The target is a DUF1330 domain-containing protein from Pseudomonadota, possibly one domain of a longer chain: MGTTEYSREALEAVAETLAEEGPVYMINMVRYRAEADYGEERDLPACSGREAYFERYAPAFAKVAQGEDYSVFFVGNVRGMLASENGESWDDVVIVRYSAFSALRRILESEAYKSEAAPHRGAALADWRFIATTSPFTAG

The starting binder is a nanobody (VHH), numbered sequentially rather than by an antibody scheme: DVQLQASGGGSVQAGGSLRLSCVASQNGVEFLFMGWYRQVPGSQRERVALIILDDTTYAGSVEGRFTISRDNAKNSIYLQMNNLKPEDSAVYYCRAVNRNDYWGQGTQVTVSS

A model of the two together, with the target as the first chain:
């Protein structure tokens, strides 16, 4: 059973536990649908879930997030699961660095994200883990 | 800011080959995906080929005939088009997407029967 929506309660809890505004590294583990599924709401050309994620969701996200301080920290194609539960699989890992958790929150809670970006994520993904982390280590 | 420069179009007889090039103006810029699209006047722009991370995907009409590739040292992507058909005639645009959505200016491909 897959999860393609984040929890608002978890979002609030993470916001409360983080100290001052500092960088947050959001880890996305994603598994794509074979075919993107918009239901009957959208009249868009057929494509794979992965195509929808990169060709539709990513540009929509970038447009909505214009003005926020974020960067793609890591994108990796999963080549194998060396330790996993039976049947567990992931396609890509995407790590996005935000200058502060509040930057992510403003994006996710905006009407533009909900109307213009979120539908593409929902159509693209069969499963999703959305994990907030912080690090005392300097990358690079 | 990044600018994409497309080139390599031209006229060719059916069955011929062309190689399109797209050069990005800045070094060291990472993209989530890059690709080629084409458009015939009066129609919507259609996907031809994409590179998403390490994977490529093609429109069914060009699979087996076209090959997309990347040369990071030259900040370039290419589209090798073999066994061209009159229905491949279009303006071909390259695209690269990261935080921004960049489009090249297009290059005309004309295939005569």
């Amino acid at each position: 059973m897959g999860t393609t929506e984040y929890s608002r309660e978890a979002l609030e809890a993470v916001a409360e536990t983080l100290a001052e505004e500092g960088p947050v590294y959001m880890i996305n583990m994603v598994r794509y649908r074979a075919e993107a599924d918009y239901g009957e709401e959208r009249d868009l050309p057929a494509c794979s879930g992965r195509e929808a994620y990169f060709e539709r969701y990513a540009p929509a996200f970038a447009k909505v997030a214009q003005g926020e301080d974020y960067s793609v920290f890591f994108v990796g194609n999963v080549r194998g699961m060396l330790a996993s539960e039976n049947g567990e699989s992931w396609d890509d890992v995407v790590i996005v660095r935000y200058s502060a958790f509040s930057a992510l929150r403003r994006i996710l809670e905006s009407e533009a994200y909900k109307s213009e970006a979120a539908p593409h994520r929902g159509a693209a993904l069969a499963d999703w883990r959305f994990i907030a982390t912080t690090s005392p280590f300097t990358a690079g | 800011d990044v600018q994409l420069q497309a080139s390599g179009g031209g006229s060719v007889q059916a069955g011929g080959s062309l190689r399109l090039s797209c050069v990005a103006s800045q070094n060291g810029v990472e993209f989530l995906f890059m690709g080629w699209y084409r458009q015939v006047p009066g129609s919507q722009r259609e996907r031809v080929a994409l590179i998403i991370l390490d994977d490529t995907t093609y429109a069914g009409s060009v699979e087996g005939r076209f090959t997309i590739s990347r040369d990071n040292a030259k900040n370039s992507i290419y589209l090798q088009m073999n066994n061209l058909k009159p229905e491949d005639s279009a303006v071909y645009y390259c695209r690269a997407v990261n935080r921004n959505d960049y489009w090249g200016q297009g290059t005309q491909v004309t295939v005569s029967s």

The target site has a helical stretch, where charged Arg50, Glu51 and Glu55 lie alongside nonpolar Phe54, Ala58, Pro59 and Ala62, and strands carrying Tyr70, Val72 and Val75. At the start, the binder's Leu32 and Phe33 in CDR1 and Ile52 and Leu53 in CDR2 gather around target Phe54. Binder Tyr37, Arg47 and Thr57 make polar contacts with the two glutamates, while CDR3 reaches toward the strands.

Every structure and binding effect described here is computed, and none is measured. Each design is built on the best one so far, called the working design, and compared with it.

Problem: Is the design with R95N and R99D predicted to bind worse than the working design?

Solution: Yes, far worse. Both swaps are in CDR3. Binder Arg95 only grazes target Glu55 and Pro59, while Arg99 lies against target Tyr70 and hydrogen-bonds to the backbones of Glu68 and Tyr70. With both arginines gone, the binder cannot be placed reliably. Losing positive charge near an acidic surface may matter, but this design alone cannot say which swap is responsible.

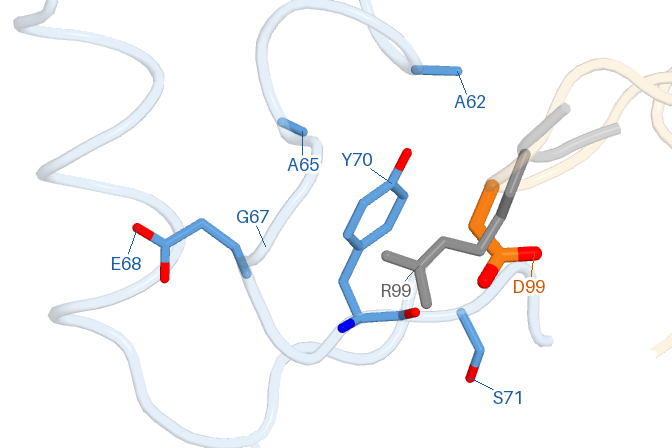
The R99D swap near target Glu68, Tyr70 and Ser71, with the old side chain in gray, the new one in orange and target residues in blue. In every panel, a dashed line is a polar contact in that particular model; the description keeps to bonds found in a majority of the models.

Problem: Suppose someone swaps in I52E. Would that be an upgrade for predicted binding?

Solution: No, a large downgrade. Ile52 in the binder's CDR2 nestles against target Arg50, Glu51 and Phe54, and with glutamate there, no trustworthy arrangement of the complex emerges. The likely trouble is that an acid replaces a hydrophobic group beside an aromatic ring and another acid. Ile52 stays.

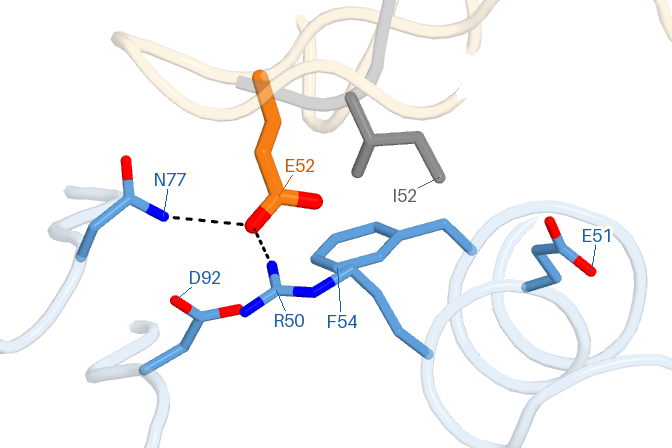
The I52E swap beside target Arg50, Glu51 and Phe54.

Problem: R99D on its own: keep or toss, going by predicted binding?

Solution: Keep; modelled binding improves. Asp99 gives up arginine's hydrogen bond to target Glu68, but retains a backbone hydrogen bond to Tyr70 and rests against Tyr70 and Ser71. Binder Leu32, Leu50 and Val97 gain contact with target Val75, Glu55 and Ala58, respectively, although Leu53 leaves Phe54. The shorter side chain may let the binder settle more snugly. R99D enters the working design, and the earlier paired result now points to R95N as the harmful swap in that combination.

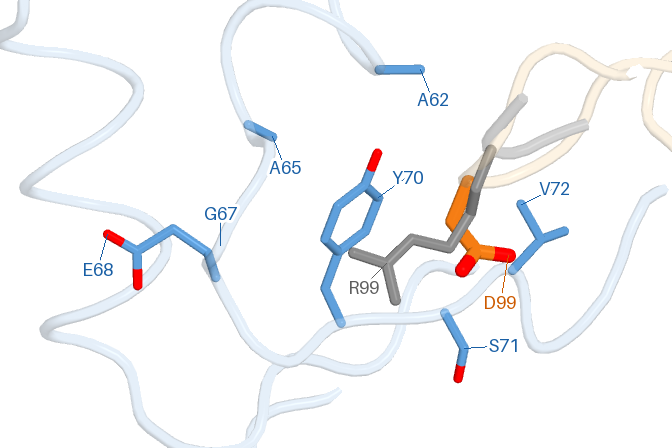
The R99D swap with target Glu68, Tyr70, Ser71 and Val72.

Problem: Does V97F make a worse binder than the working design, as computed?

Solution: No, a better one. Val97 in CDR3 touches target Ala58 and Pro59, and phenylalanine extends that contact to Ala62. These small nonpolar residues plausibly offer a shelf that a broad ring covers well. Binder Arg95 also gains a salt bridge to target Glu55 as Arg47 loses its own, and Ile52 gains a backbone hydrogen bond to target Arg50. Binder Leu32 and Leu53 slip away from target Val72 and Asn77. V97F is carried forward.

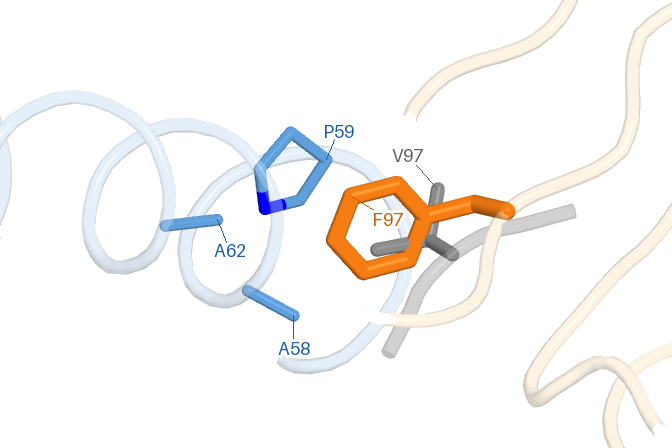
The V97F swap by target Ala58, Pro59 and Ala62.

Problem: Suppose M34Q and D99M go in together. Is an upgrade in binding expected?

Solution: Yes, an upgrade. Position 34 in CDR1 has no lasting contact with the target as either methionine or glutamine. Binder Asp99 by now touches only target Tyr70, whereas Met99 reaches Ala62, Tyr70 and Val72. A flexible, nonpolar chain seems well suited to this patch between helix and strand. The contacts suggest a role for Met99, but neither swap is tested alone, so the gain belongs to the pair. Both join the working design.

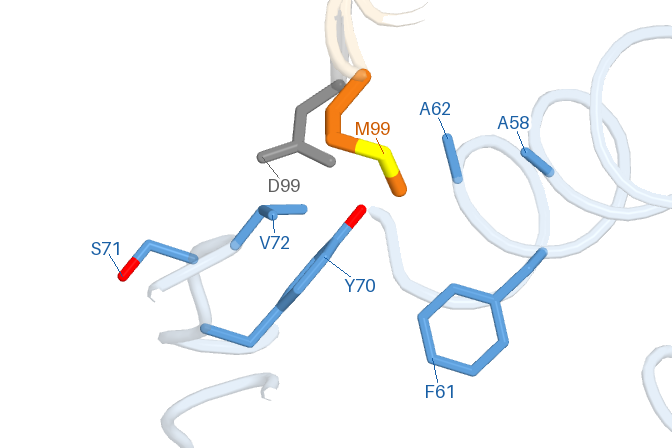
The D99M swap among target Ala62, Tyr70 and Val72.

Problem: L32Y: keep or toss, as far as modelled binding goes?

Solution: Either; predicted binding is about the same. Leu32 in the binder's CDR1 touches target Phe54, and tyrosine keeps that contact while adding Val72 and Val75. The contacts do not explain why the wider coverage brings no benefit. The working design retains leucine.

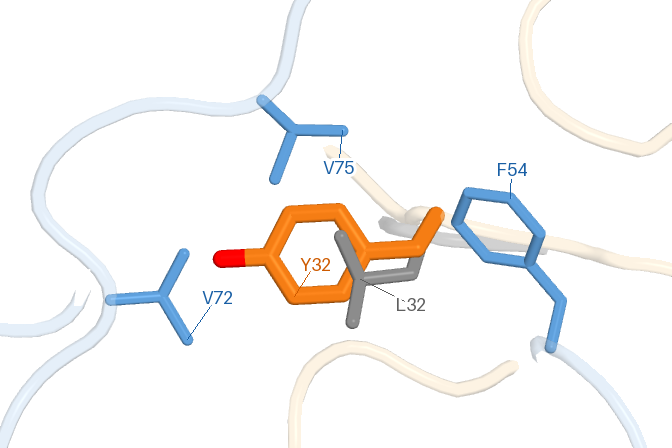
The L32Y swap near target Phe54, Val72 and Val75.

Problem: Is the F97L variant expected to bind worse than the working design?

Solution: Yes, worse. Leucine still meets target Ala58 and Pro59 but, like the original valine, falls short of Ala62. The salt bridge between binder Arg95 and target Glu55 also disappears. Being hydrophobic is apparently not enough here, and the ring's reach seems to matter. Phe97 stays.

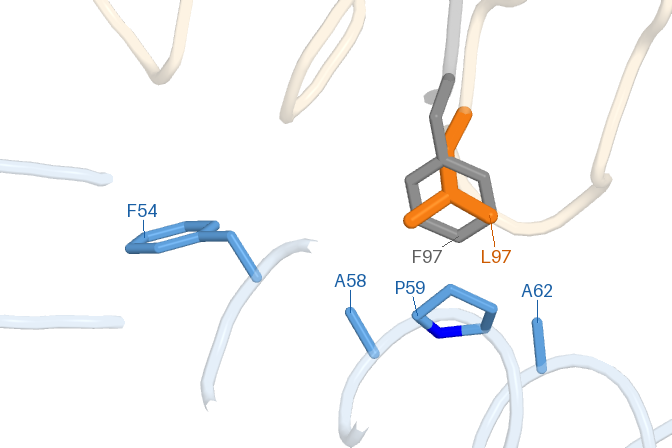
The F97L swap by target Ala58, Pro59 and Ala62.

Problem: Suppose someone tries F33Y. Would computed binding get an upgrade?

Solution: No, a downgrade. Phe33 in the binder's CDR1 lies against target Phe54, Glu55 and Pro59. Tyrosine keeps the first two but loses Pro59, and its hydroxyl shows no hydrogen bond to the target in return. That suggests a close fit which even a small polar addition disturbs. The swap is dropped.

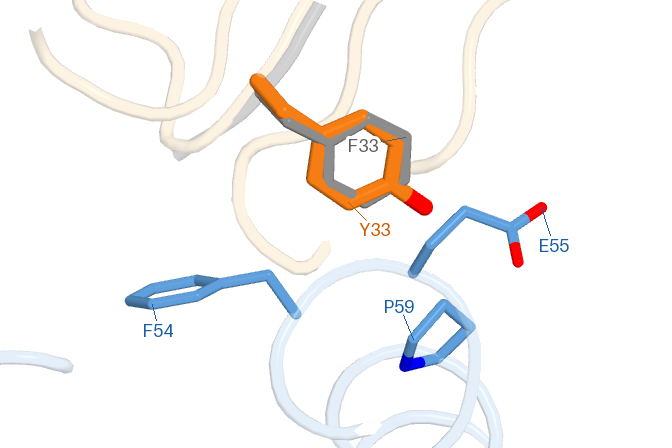
The F33Y swap against target Phe54, Glu55 and Pro59.

Problem: D55F: keep or toss, judging by predicted binding?

Solution: Either; the prediction hardly moves. Asp55 in the binder's CDR2 forms a salt bridge with target Arg50, and phenylalanine leans on that arginine instead. One contact may compensate for the other, or neither may contribute much. The working design keeps Asp55.

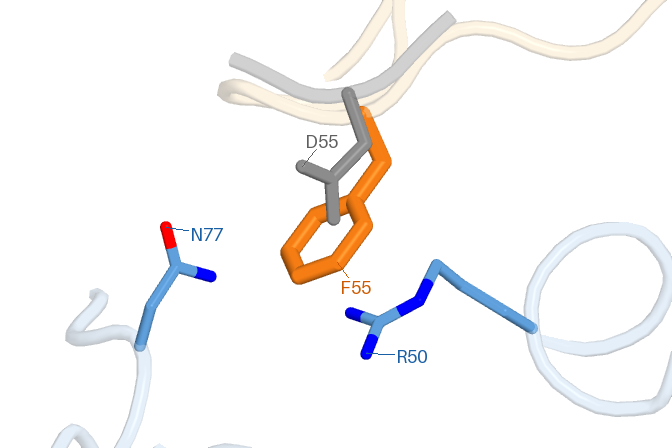
The D55F swap near target Arg50 and Asn77.

Problem: Is the design with I52D and F97Q a worse binder than the working design in the prediction?

Solution: Yes, much worse. Binder Ile52 sits against target Arg50, Glu51 and Phe54, and Phe97 covers Ala58, Pro59 and Ala62. With both replaced by polar residues, the binder finds no dependable placement. This fits the earlier results for I52E and F97L, though the loss cannot be divided between the two swaps. Neither is adopted.

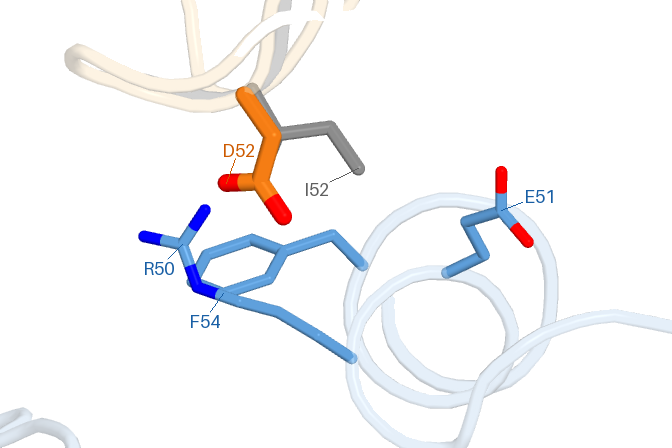
The I52D swap beside target Arg50, Glu51 and Phe54, with the variant laid onto the working design's pose.

Problem: Suppose M99W is swapped in. Would that upgrade modelled binding?

Solution: No, it is a downgrade. Binder Met99 contacts target Ala62, Tyr70 and Val72. Tryptophan retains Val72 and picks up Ala58, but loses Ala62 and Tyr70. Its large, rigid ring system probably cannot follow the surface as methionine does. Met99 remains.

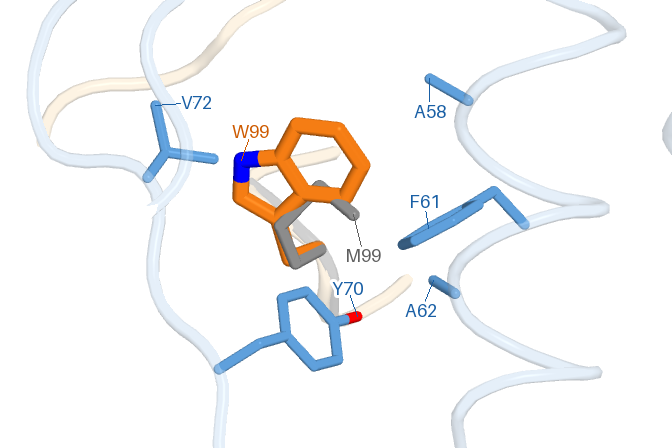
The M99W swap among target Ala58, Ala62, Tyr70 and Val72.

Problem: D55N: keep or toss, in terms of expected binding?

Solution: Either; predicted binding is essentially unchanged. Neutral asparagine gives up the salt bridge to target Arg50 and only brushes that residue. Together with D55F, this suggests that the bridge adds little, perhaps because water competes well for both charges. Binder Asp55 is left in place.

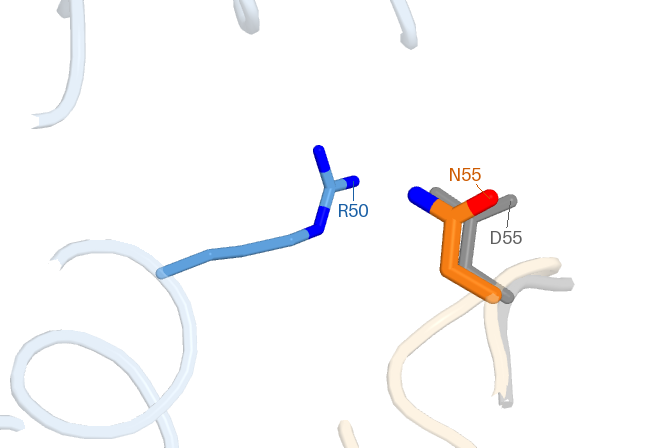
The D55N swap near target Arg50.

Problem: Does the design with L50N and D55E bind worse than the working design, as modelled?

Solution: Yes, worse. Leu50 in the binder's CDR2 touches target Glu55, and asparagine adds a hydrogen bond to it. The binder's new Glu55 preserves the salt bridge to target Arg50. Around target Glu55, however, the partners change: binder Arg47 gains a salt bridge and Ile52 a contact, while Tyr37 loses its hydrogen bond and Arg95 its salt bridge. Binder Met99 also leaves target Val72.

The new hydrogen bond may come at the expense of a better existing network. The tolerance seen at binder position 55 makes L50N the likelier cause, but neither swap is isolated. Both are dropped.

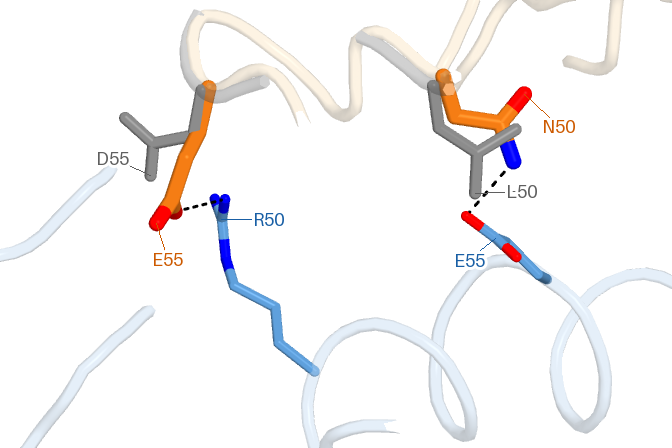
The L50N and D55E swaps with target Arg50 and Glu55.

Problem: Suppose the swap is F33L. Is that an upgrade for predicted binding?

Solution: No, a steep downgrade. Like tyrosine, leucine keeps target Phe54 and Glu55 but loses Pro59. The effects also spread: binder Leu50 and Arg95 lose their interactions with target Glu55, and Met99 loses Val72. With both a larger and a smaller replacement faring worse, phenylalanine's particular shape appears to help seat the surrounding interface. Phe33 stays.

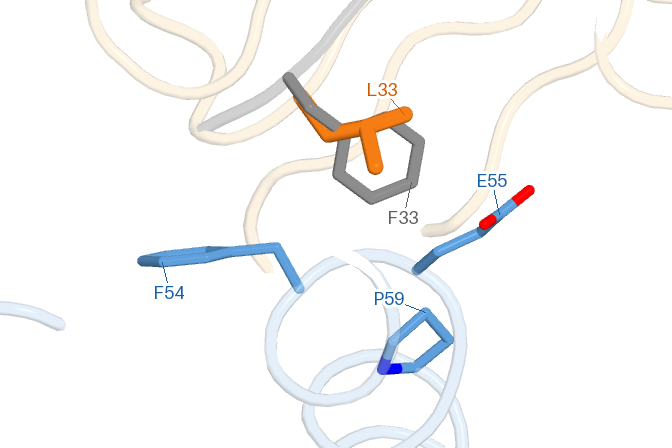
The F33L swap against target Phe54, Glu55 and Pro59.

Problem: I52N: keep or toss, by computed binding?

Solution: Toss; predicted binding worsens sharply. Asparagine still touches target Arg50 and Phe54, but loses isoleucine's contact with Glu51 and the backbone hydrogen bond to Arg50. A new salt bridge from binder Arg47 to target Glu55 does not make up for it. Since a neutral polar residue also fares badly, charge alone is unlikely to explain the I52E result. The position seems to need hydrophobic bulk.

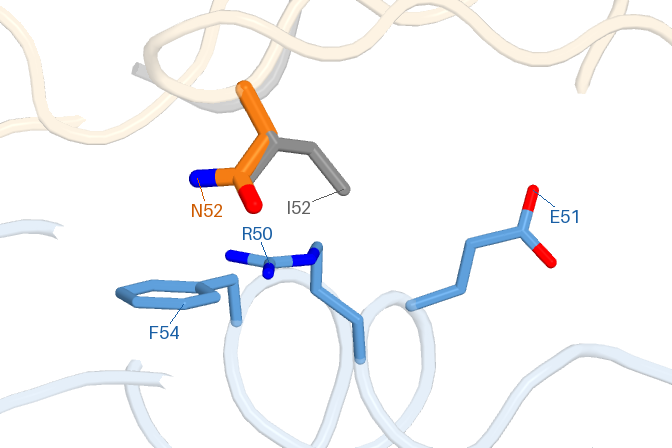
The I52N swap beside target Arg50, Glu51 and Phe54.

The best design overall carries M34Q, V97F and R99M, the last reached by way of aspartate. It is predicted to bind far better than the starting nanobody, with a confidently modelled interface.

Its sequence is: DVQLQASGGGSVQAGGSLRLSCVASQNGVEFLFQGWYRQVPGSQRERVALIILDDTTYAGSVEGRFTISRDNAKNSIYLQMNNLKPEDSAVYYCRAFNMNDYWGQGTQVTVSS

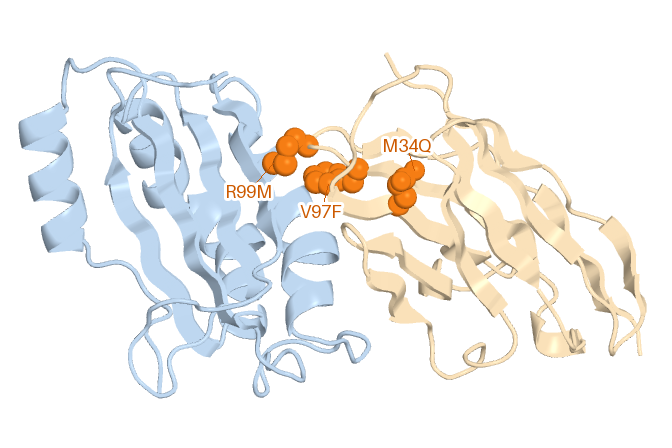
The whole final complex, with the target in pale blue, the binder in pale orange and the side chains that differ from the start as orange spheres.

For this target, the predictions favor a well-fitted hydrophobic center with polar partners around it. Binder position 33 prefers phenylalanine against target Phe54, Glu55 and Pro59, and position 52 prefers isoleucine against Arg50, Glu51 and Phe54. Position 97 benefits from a ring spanning target Ala58, Pro59 and Ala62. Flexible methionine at 99, introduced together with Gln34, fits against target Ala62, Tyr70 and Val72.

The favored design also pairs target Glu55 with binder Tyr37 and Arg95, and target Glu51 with binder Arg47 and Thr57, though none of these binder residues is swapped on its own. Binder positions 32 and 55 tolerate the alternatives tried, without gaining from them. The predictions argue against polar or acidic residues at 52, tyrosine or leucine at 33, smaller side chains at 97 and tryptophan at 99, and they suggest caution in replacing Arg95 or Leu50.